# Shaping a minibinder for a YubB ferredoxin-like protein

This site on the YubB ferredoxin-like domain-containing protein from Eubacteriales poses a mixed chemical problem. Hydrophobic side chains lie among arginines and a lysine, with acidic loops nearby. A binder has to cover the greasy surface while leaving the polar groups around it either a partner or access to water. Every structure and binding effect described here is computed, not measured.

Target sequence: MPEPLSNQSGAEQELPQYIECLLSVSGDAAFLNTFDKAFRSGCGPQWADRPPNTKPRYSFHALFPVPEEIQRRGFLKAGRLWCAGYWEAGGDLCEMQVKRVLGERRYRFFVWDTLPKNMFRVVSRHYPTLKFCLTALIKDDNSVLWDNELTLREYMIANGQYMGSYRRNETDAFAQIREGMGFQP

Starting minibinder, 90 residues: MFEDLDVDSLSPQELLEYKAEIIYRLSTGSYAKNPDVHPKEFQIYLKLSDKLEEAKKEGYDLSEAKKAVKERYAHLGKYSRILDKILEQE

Co-folded model of the target and the binder:
Amino acid sequence: MPEPLSNQSGAEQELPQYIECLLSVSGDAAFLNTFDKAFRSGCGPQWADRPPNTKPRYSFHALFPVPEEIQRRGFLKAGRLWCAGYWEAGGDLCEMQVKRVLGERRYRFFVWDTLPKNMFRVVSRHYPTLKFCLTALIKDDNSVLWDNELTLREYMIANGQYMGSYRRNETDAFAQIREGMGFQP
Amino acid sequence: MFEDLDVDSLSPQELLEYKAEIIYRLSTGSYAKNPDVHPKEFQIYLKLSDKLEEAKKEGYDLSEAKKAVKERYAHLGKYSRILDKILEQE
Repeated sequence: MPEPLSNQSGAEQELPQYIECLLSVSGDAAFLNTFDKAFRSGCGPQWADRPPNTKPRYSFHALFPVPEEIQRRGFLKAGRLWCAGYWEAGGDLCEMQVKRVLGERRYRFFVWDTLPKNMFRVVSRHYPTLKFCLTALIKDDNSVLWDNELTLREYMIANGQYMGSYRRNETDAFAQIREGMGFQP
Repeated sequence: MFEDLDVDSLSPQELLEYKAEIIYRLSTGSYAKNPDVHPKEFQIYLKLSDKLEEAKKEGYDLSEAKKAVKERYAHLGKYSRILDKILEQE
């Protein structure tokens, strides 16, 4: 039986989960530069039910575009569901920070609702020599062992496939990874 | 099943029920596992939404249908959150 509090909390006390993500992309410098340039080449989706925003930014939309018809129907009627199904995210990313080191690009960003693992799995097929490691700190309602606690989730992704994944109830591990990548709390 | 669905013959309650089922499939990652499969299901979702807007313009009260759908999917935790947001538009 699912825990009644987490289901009721989801219905009455459900606040959108704002998920901190760390992404490490490693490989040959030319492909890293091509990926990074593509990642920042647009301005995000233009939802008909939201004010337009054409300011250039890093965006999921630049790598894996929302169809124009979905954008025209608006975020509430079509876009939210599309993003949940195709990106596994509650919308485009927020608050991007980037660090560049030899052989690696490091990204810190935030996403609403869910961890965007399918976003990077799909994109990784277009960059088959690059390795993607997506780490997030999320509240896992389905964990019997870590009731309503934040858990670390990590997905290793290459060429359209999940190569491995880890799940830990150790929030200190996430902070250590973030610090090791050069990002401030 | 959705490819053979005659959307024009559905009652407003049936429209909402099929819409909720497609939301469930999207929320459980069906497209995430194979994003090139079922593009037609998303097109059907859009048609269902259009027909529901027509029913609302004609004065159909969706309150009981929304309650029934919400109860059917209430046990699904995080996925019910997306459904709740979409049902708010009905």

In the starting model, binder Ile23, Leu26, Phe42, Tyr45 and Ile86 gather around target Leu81. Farther out, binder Asp50, Glu53 and Arg81 form salt bridges with target Arg73, Lys77 and Glu14, respectively. All edits are to the binder, and each mutant is built from and compared with the current lead, initially this starting design.

## 1. S27T, H38Q, P39D

Note on S27T, H38Q and P39D: predicted binding goes up sharply. In binder helix 2, His38 has no lasting partner, whereas Gln38 hydrogen-bonds to the backbone of target Gly85 and rests against target Tyr86. Binder Asp39 turns proline's faint contact with that tyrosine into a hydrogen bond, and Thr27 in helix 1 now brushes target Leu81 and Ala84. The binder shifts, letting its Lys33 also bond to the target's Gly85 backbone.

Satisfying polar groups beside the hydrophobic patch plausibly explains the gain, though no edit is tested alone. All three carry forward in the current lead.

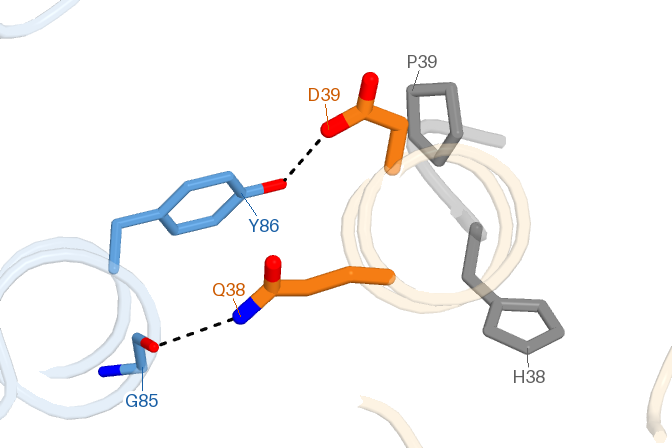
H38Q and P39D near target Gly85 and Tyr86, with old side chains gray, new ones orange and target residues blue. Only one of the repeated predictions is pictured each time, with dashes for its possible hydrogen bonds; the description keeps to bonds found in a majority of the models.

## 2. D50Y, G77K, R81N

D50Y, G77K and R81N seem to hurt predicted binding badly. In the current lead, binder Asp50 pairs with target Arg73, and binder Gly77 skims target Asp141. Arg81, in binder helix 4, lies against target Glu14 and Leu15, bonds to the latter's backbone and forms a salt bridge with Asp141. The mutant cannot be placed reliably, so its contacts are unknown, but removing these charge pairs is a likely cost.

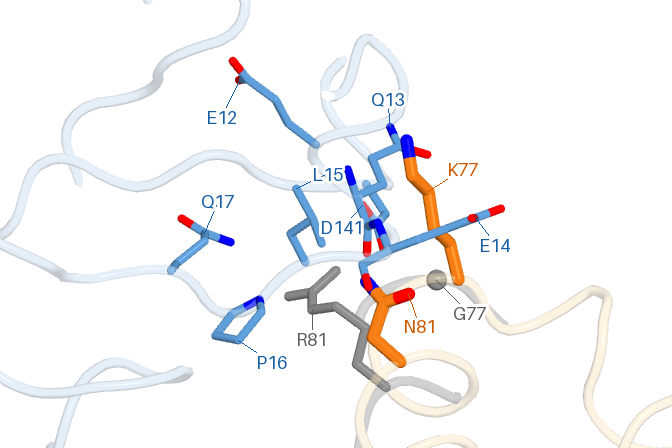
R81N and G77K overlaid on the earlier pose, near target Glu14, Leu15 and Asp141.

## 3. Y45D, R81M, Q89V

Y45D, R81M and Q89V are strongly unfavorable for predicted binding. No dependable arrangement emerges. Judging from the current lead, Y45D puts a charge where a ring covers target Leu81, R81M removes the charge facing target Asp141, and Q89V shortens the side chain touching target Leu76. Any of these could contribute.

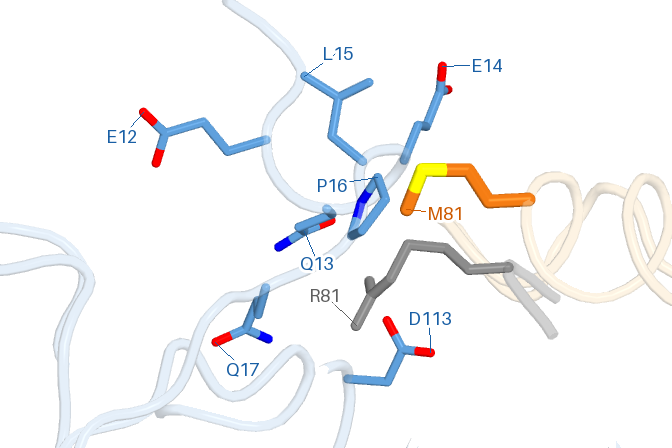
R81M overlaid on the earlier pose, near target Glu14, Leu15 and Asp113.

## 4. T27S, G77A, I86L

Note on T27S, G77A and I86L: predicted binding goes down. Ile86 in binder helix 4 sits against target Leu81, but leucine there makes no lasting contact, suggesting that branching matters as well as hydrophobicity. Binder Ser27 loses the light touch on target Ala84, and binder Ala77 the one on target Asp141. Elsewhere, binder Lys78 loses a backbone hydrogen bond to Asp141, and binder Lys85 its salt bridge to target Asp113.

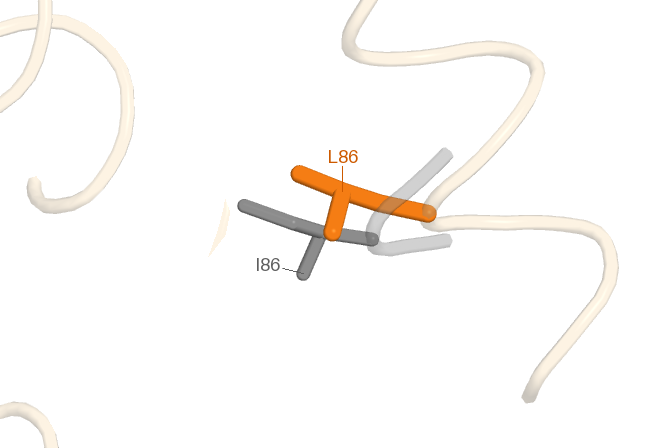
I86L, with the old binder overlaid on the new pose and no target residue near enough to draw.

## 5. D39A, Y45E, R81P

D39A, Y45E and R81P appear to hurt modelled binding severely. The mutant's position is unresolved, leaving only the old contacts as clues. Binder Ala39 cannot supply aspartate's hydrogen bond to target Tyr86, and binder Glu45 would bring charge to target Leu81. Binder Pro81 cannot pair with target Asp141 and may also distort helix 4.

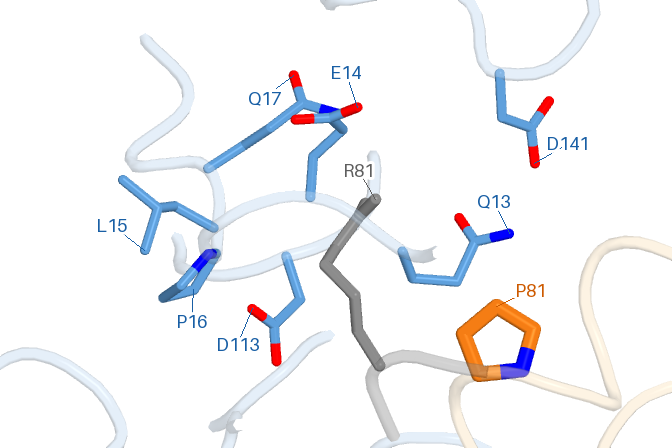
R81P near target Glu14, Leu15, Asp113 and Asp141.

## 6. I23L, Q38R, G77A

I23L, Q38R and G77A are unfavorable for predicted binding. Binder Leu23 preserves the contact with target Leu81. Binder Arg38 lies against target Gly85 and Tyr86 but lacks glutamine's hydrogen bond, while binder Ala77 grazes target Glu12 and Glu14 instead of Asp141.

As the binder moves, its Lys33 and Lys78 lose hydrogen bonds, and Lys78 takes over Arg81's salt bridge to target Asp141. The lost bonds may be the cost: staying in contact does not guarantee the same chemistry.

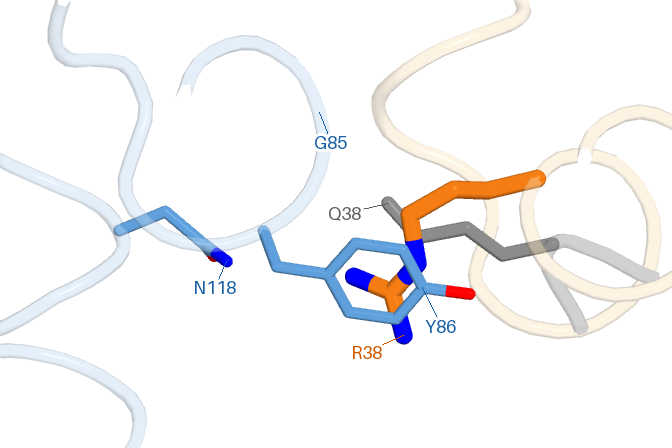
Q38R beside target Gly85, Tyr86 and Asn118.

## 7. L26H, H75D, L76M

Note on L26H, H75D and L76M: computed binding goes up. In binder helix 1, His26 keeps leucine's contact with target Leu81 and extends it to Gly85. A flat ring may suit the surface left open by a glycine. Binder loop positions 75 and 76 have no stable partner before or after.

The binder resettles, bringing its Ile82 against target Arg80 and Asp113 while its Lys33 and Lys78 give up hydrogen bonds. Indirect help from the loop edits remains possible, and all three edits join the current lead.

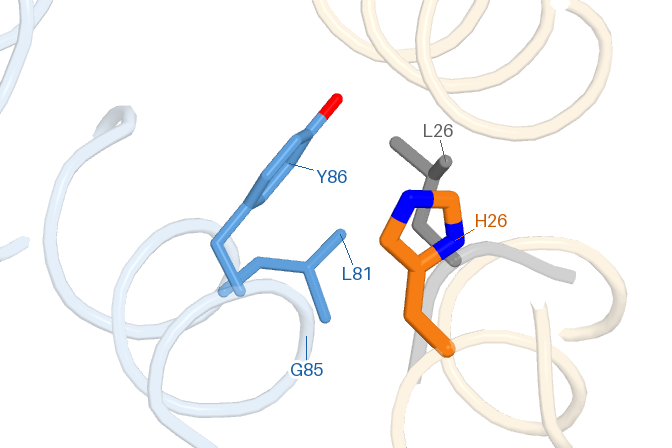
L26H beside target Leu81, Gly85 and Tyr86.

## 8. Y45H, S80M, E88N

Y45H, S80M and E88N seem to hurt predicted binding. Binder His45 still meets target Leu81, though its smaller, more polar ring may cover the leucine less well. S80M removes a glancing contact with target Asp141, and binder position 88 remains unengaged. These small contact changes do not clearly explain the decline.

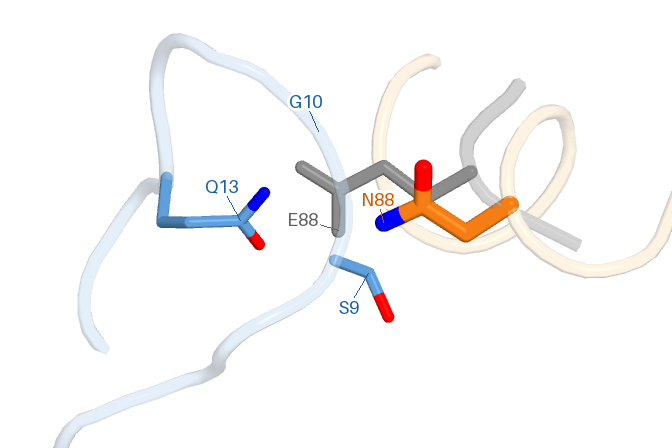
E88N near target Ser9, Gly10 and Gln13.

## 9. E41F, S80G

E41F and S80G are highly unfavorable for computed binding. Neither new residue holds onto the target, and of the old pair only binder Ser80 touches it, lightly, at Asp141. The binder shifts and gains polar contacts with target Lys77 and Leu81, but its helix 4 loses contacts with target Asp113 and Arg80. Glycine may loosen that helix, although the contacts leave the size of the loss unexplained.

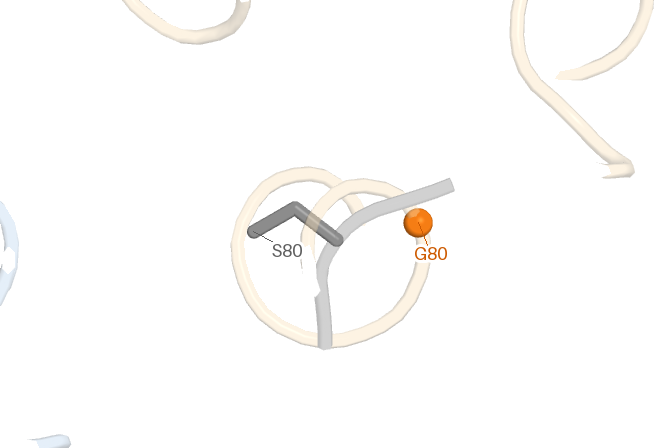
S80G, with the old binder overlaid on the new pose and no target residue within drawing range.

## 10. H26L, I82K, K85R

Note on H26L, I82K and K85R: predicted binding goes down. Binder Leu26 retains target Leu81 but lets go of Gly85. I82K removes packing against target Arg80 and Asp113. K85R exchanges packing on target Ser6 and Arg80, plus the Asp113 salt bridge, for faint contacts near the target's N-terminus. Conserving a charge evidently need not conserve its partner, and new contacts from binder Lys33 and Gln38 in the shifted complex seem not to compensate.

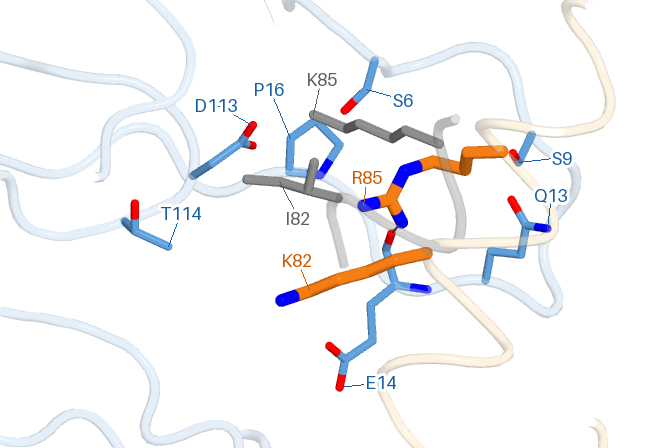
K85R and I82K near target Ser6, Glu14 and Asp113.

## 11. Y79L, I82E, Q89E

Y79L, I82E and Q89E appear to hurt predicted binding greatly. I82E replaces packing with a negative charge close to target Asp113, a probable repulsion. Binder Glu89 touches target Leu76 and Lys77 but loses glutamine's hydrogen bonds to the Leu76 backbone and target Arg80. Unlike an amide, a carboxylate cannot donate a hydrogen bond. Y79L also drops light contacts around target Asn142, and the binder moves.

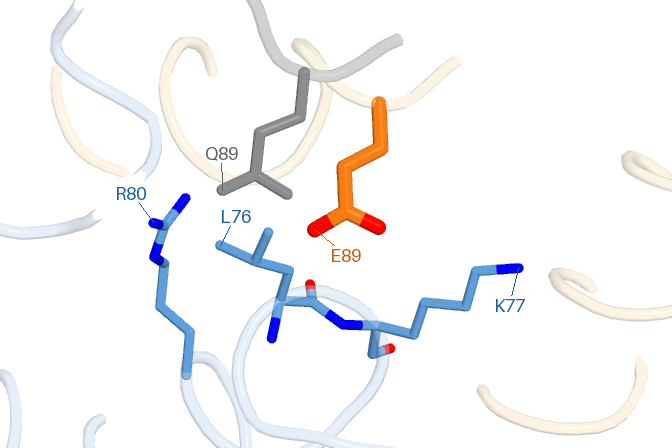
Q89E beside target Leu76, Lys77 and Arg80.

## 12. G29E, F42Y, K85T

G29E, F42Y and K85T are very unfavorable for modelled binding. The mutant has no trustworthy placement. In the current lead, Phe42 of binder helix 2 nestles among target Ile70, Leu81, Trp82 and Tyr86, where an added hydroxyl might be crowded or lack a partner. G29E could also put like charges together at target Glu88, and K85T removes the charge paired with target Asp113.

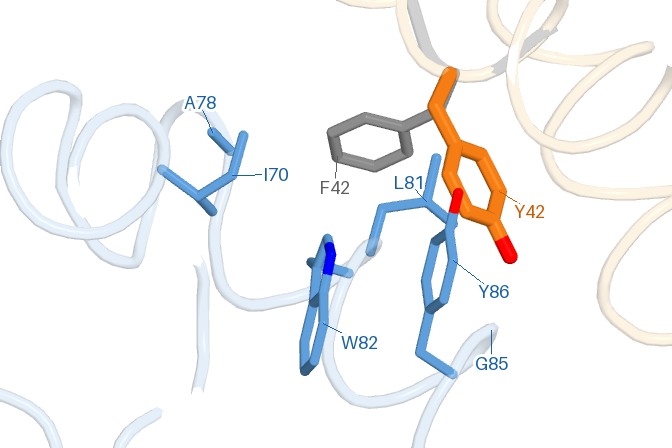
F42Y overlaid on the earlier pose, among target Ile70, Leu81, Trp82 and Tyr86.

## 13. D84T, E88Y, Q89I

Note on D84T, E88Y and Q89I: expected binding goes down. Binder Ile89 keeps none of glutamine's contacts with target Leu76 and Arg80, again suggesting that an amide suits this end of helix 4. Binder Thr84 only skims target Gly10, and binder Tyr88 finds no partner. The shifted binder gains packing on target Ile70 and Asp141, but its Ile82 leaves target Arg80 and Asp113.

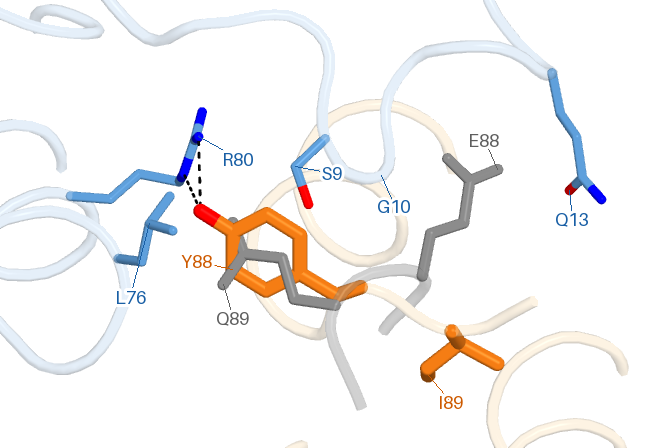
E88Y and Q89I near target Gly10, Leu76 and Arg80.

## 14. K33E, K78Y

K33E and K78Y seem to help predicted binding. Neither lysine has a lasting partner in the current lead. Now Glu33, in a binder loop, forms a salt bridge with target Arg121. Tyr78, in binder helix 4, lies against target Asp113 and Thr114 and makes a backbone hydrogen bond with target Asn142.

The binder adjusts, adding contacts to target Tyr86 while losing its own Ile82 packing and Lys85 salt bridge. Both edits put idle positions to use, so either could drive the gain. Both enter the current lead.

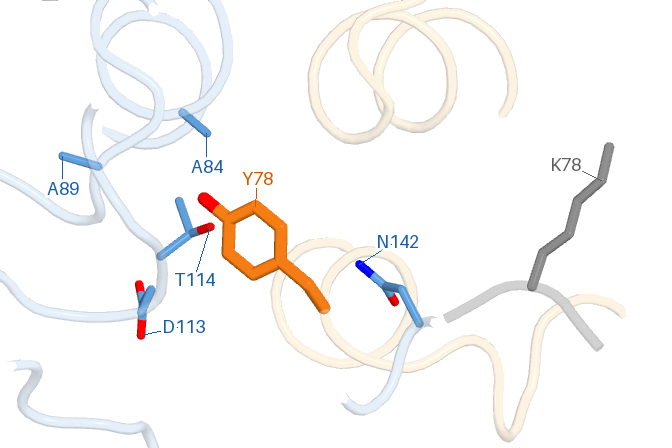
K78Y near target Asp113, Thr114 and Asn142, with the old binder overlaid on the new pose.

## 15. I22V, S49Y, Y79F

I22V, S49Y and Y79F are unfavorable for predicted binding. Tyr49 in binder helix 2 reaches target Lys77, which serine does not, while binder positions 22 and 79 remain without partners. Binder Lys85 regains target Asp113 but sits near the like-charged Arg80, and binder His26 and Asp39 each lose an interaction with target Tyr86. The added packing may simply cost too much elsewhere.

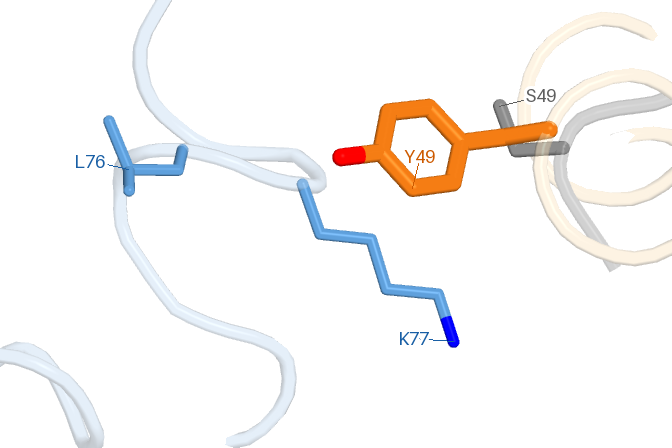
S49Y beside target Leu76 and Lys77.

## 16. L46P, E53Y, G77A

Note on L46P, E53Y and G77A: predicted binding goes down steeply. No credible complex emerges. Binder Leu46 normally leans on target Arg73, and proline there may disrupt helix 2. E53Y removes the charge paired with target Lys77. G77A alters a binder loop that brushes target Asp141 and Asn142, perhaps restricting its shape.

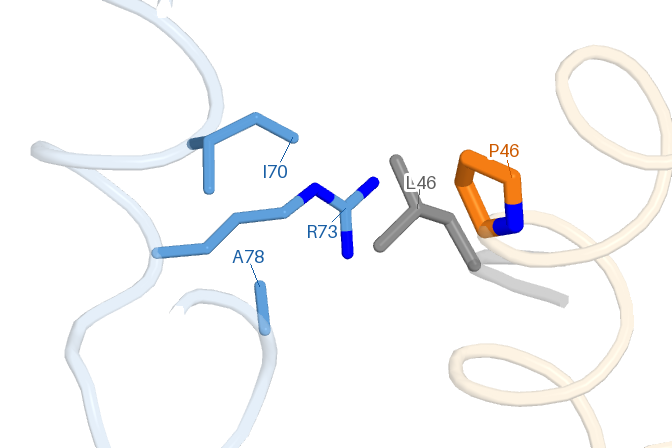
L46P overlaid on the earlier pose, near target Ile70, Arg73 and Ala78.

## 17. F42Q, Y45I, L46V

F42Q, Y45I and L46V seem to hurt computed binding severely. Where this mutant sits is uncertain. The edits strip binder helix 2 of the rings covering target Leu81 and its neighbors, and shorten the side chain against target Arg73. Lost hydrophobic coverage is a reasonable explanation, and the new β-branched residues may also weaken the helix.

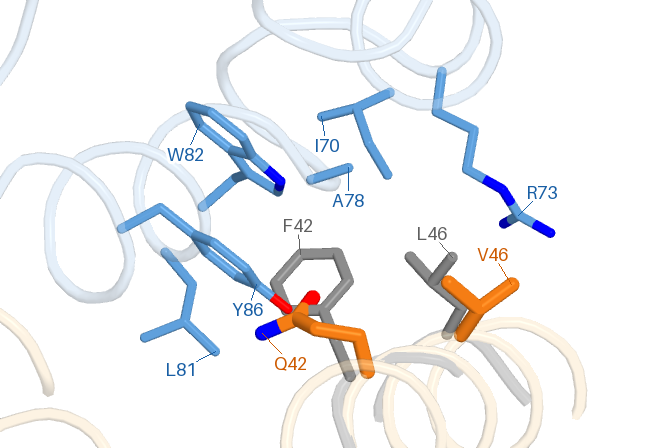
F42Q and L46V overlaid on the earlier pose, near target Ile70, Arg73, Leu81 and Trp82.

## What this target wants from a binder

The best design is mutant 14, which carries L26H, S27T, K33E, H38Q, P39D, H75D, L76M and K78Y. It has a well-defined modelled interface and is predicted to bind far better than the start.

Final sequence: MFEDLDVDSLSPQELLEYKAEIIYRHTTGSYAENPDVQDKEFQIYLKLSDKLEEAKKEGYDLSEAKKAVKERYADMGYYSRILDKILEQE

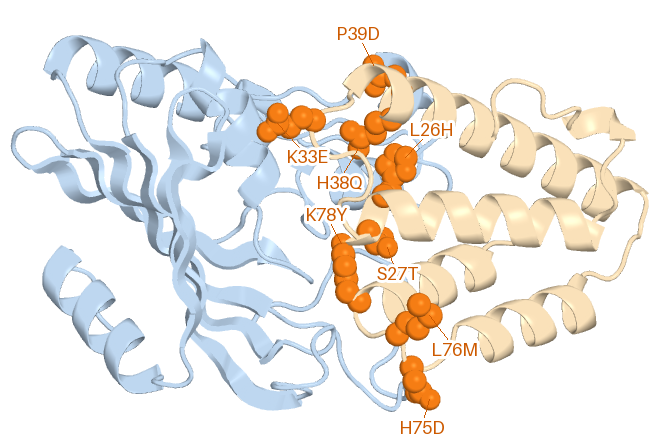
The whole final complex, with the target pale blue, the binder pale orange and side chains that differ from the start as orange spheres.

The predictions favor close packing around target Leu81 by binder Ile23, His26, Phe42, Tyr45 and Ile86. Beside it, they favor hydrogen-bonding side chains, binder Gln38 and Asp39, facing target Gly85 and Tyr86. Around the rim, binder Glu33, Asp50 and Glu53 complement target Arg121, Arg73 and Lys77, while binder Arg81 complements target Asp141. Binder Leu46, Tyr78, Lys85 and Gln89 extend the packing to target Arg73, Thr114, Arg80 and Leu76, respectively.

On the binder, the predictions disfavor replacing Phe42 or Tyr45, neutralizing the paired charges, putting a charge at 82, losing the amide at 89 or the glycine at 77, and introducing proline or glycine into the contacting helices. Because every mutant combines edits, these preferences for individual positions remain inferences.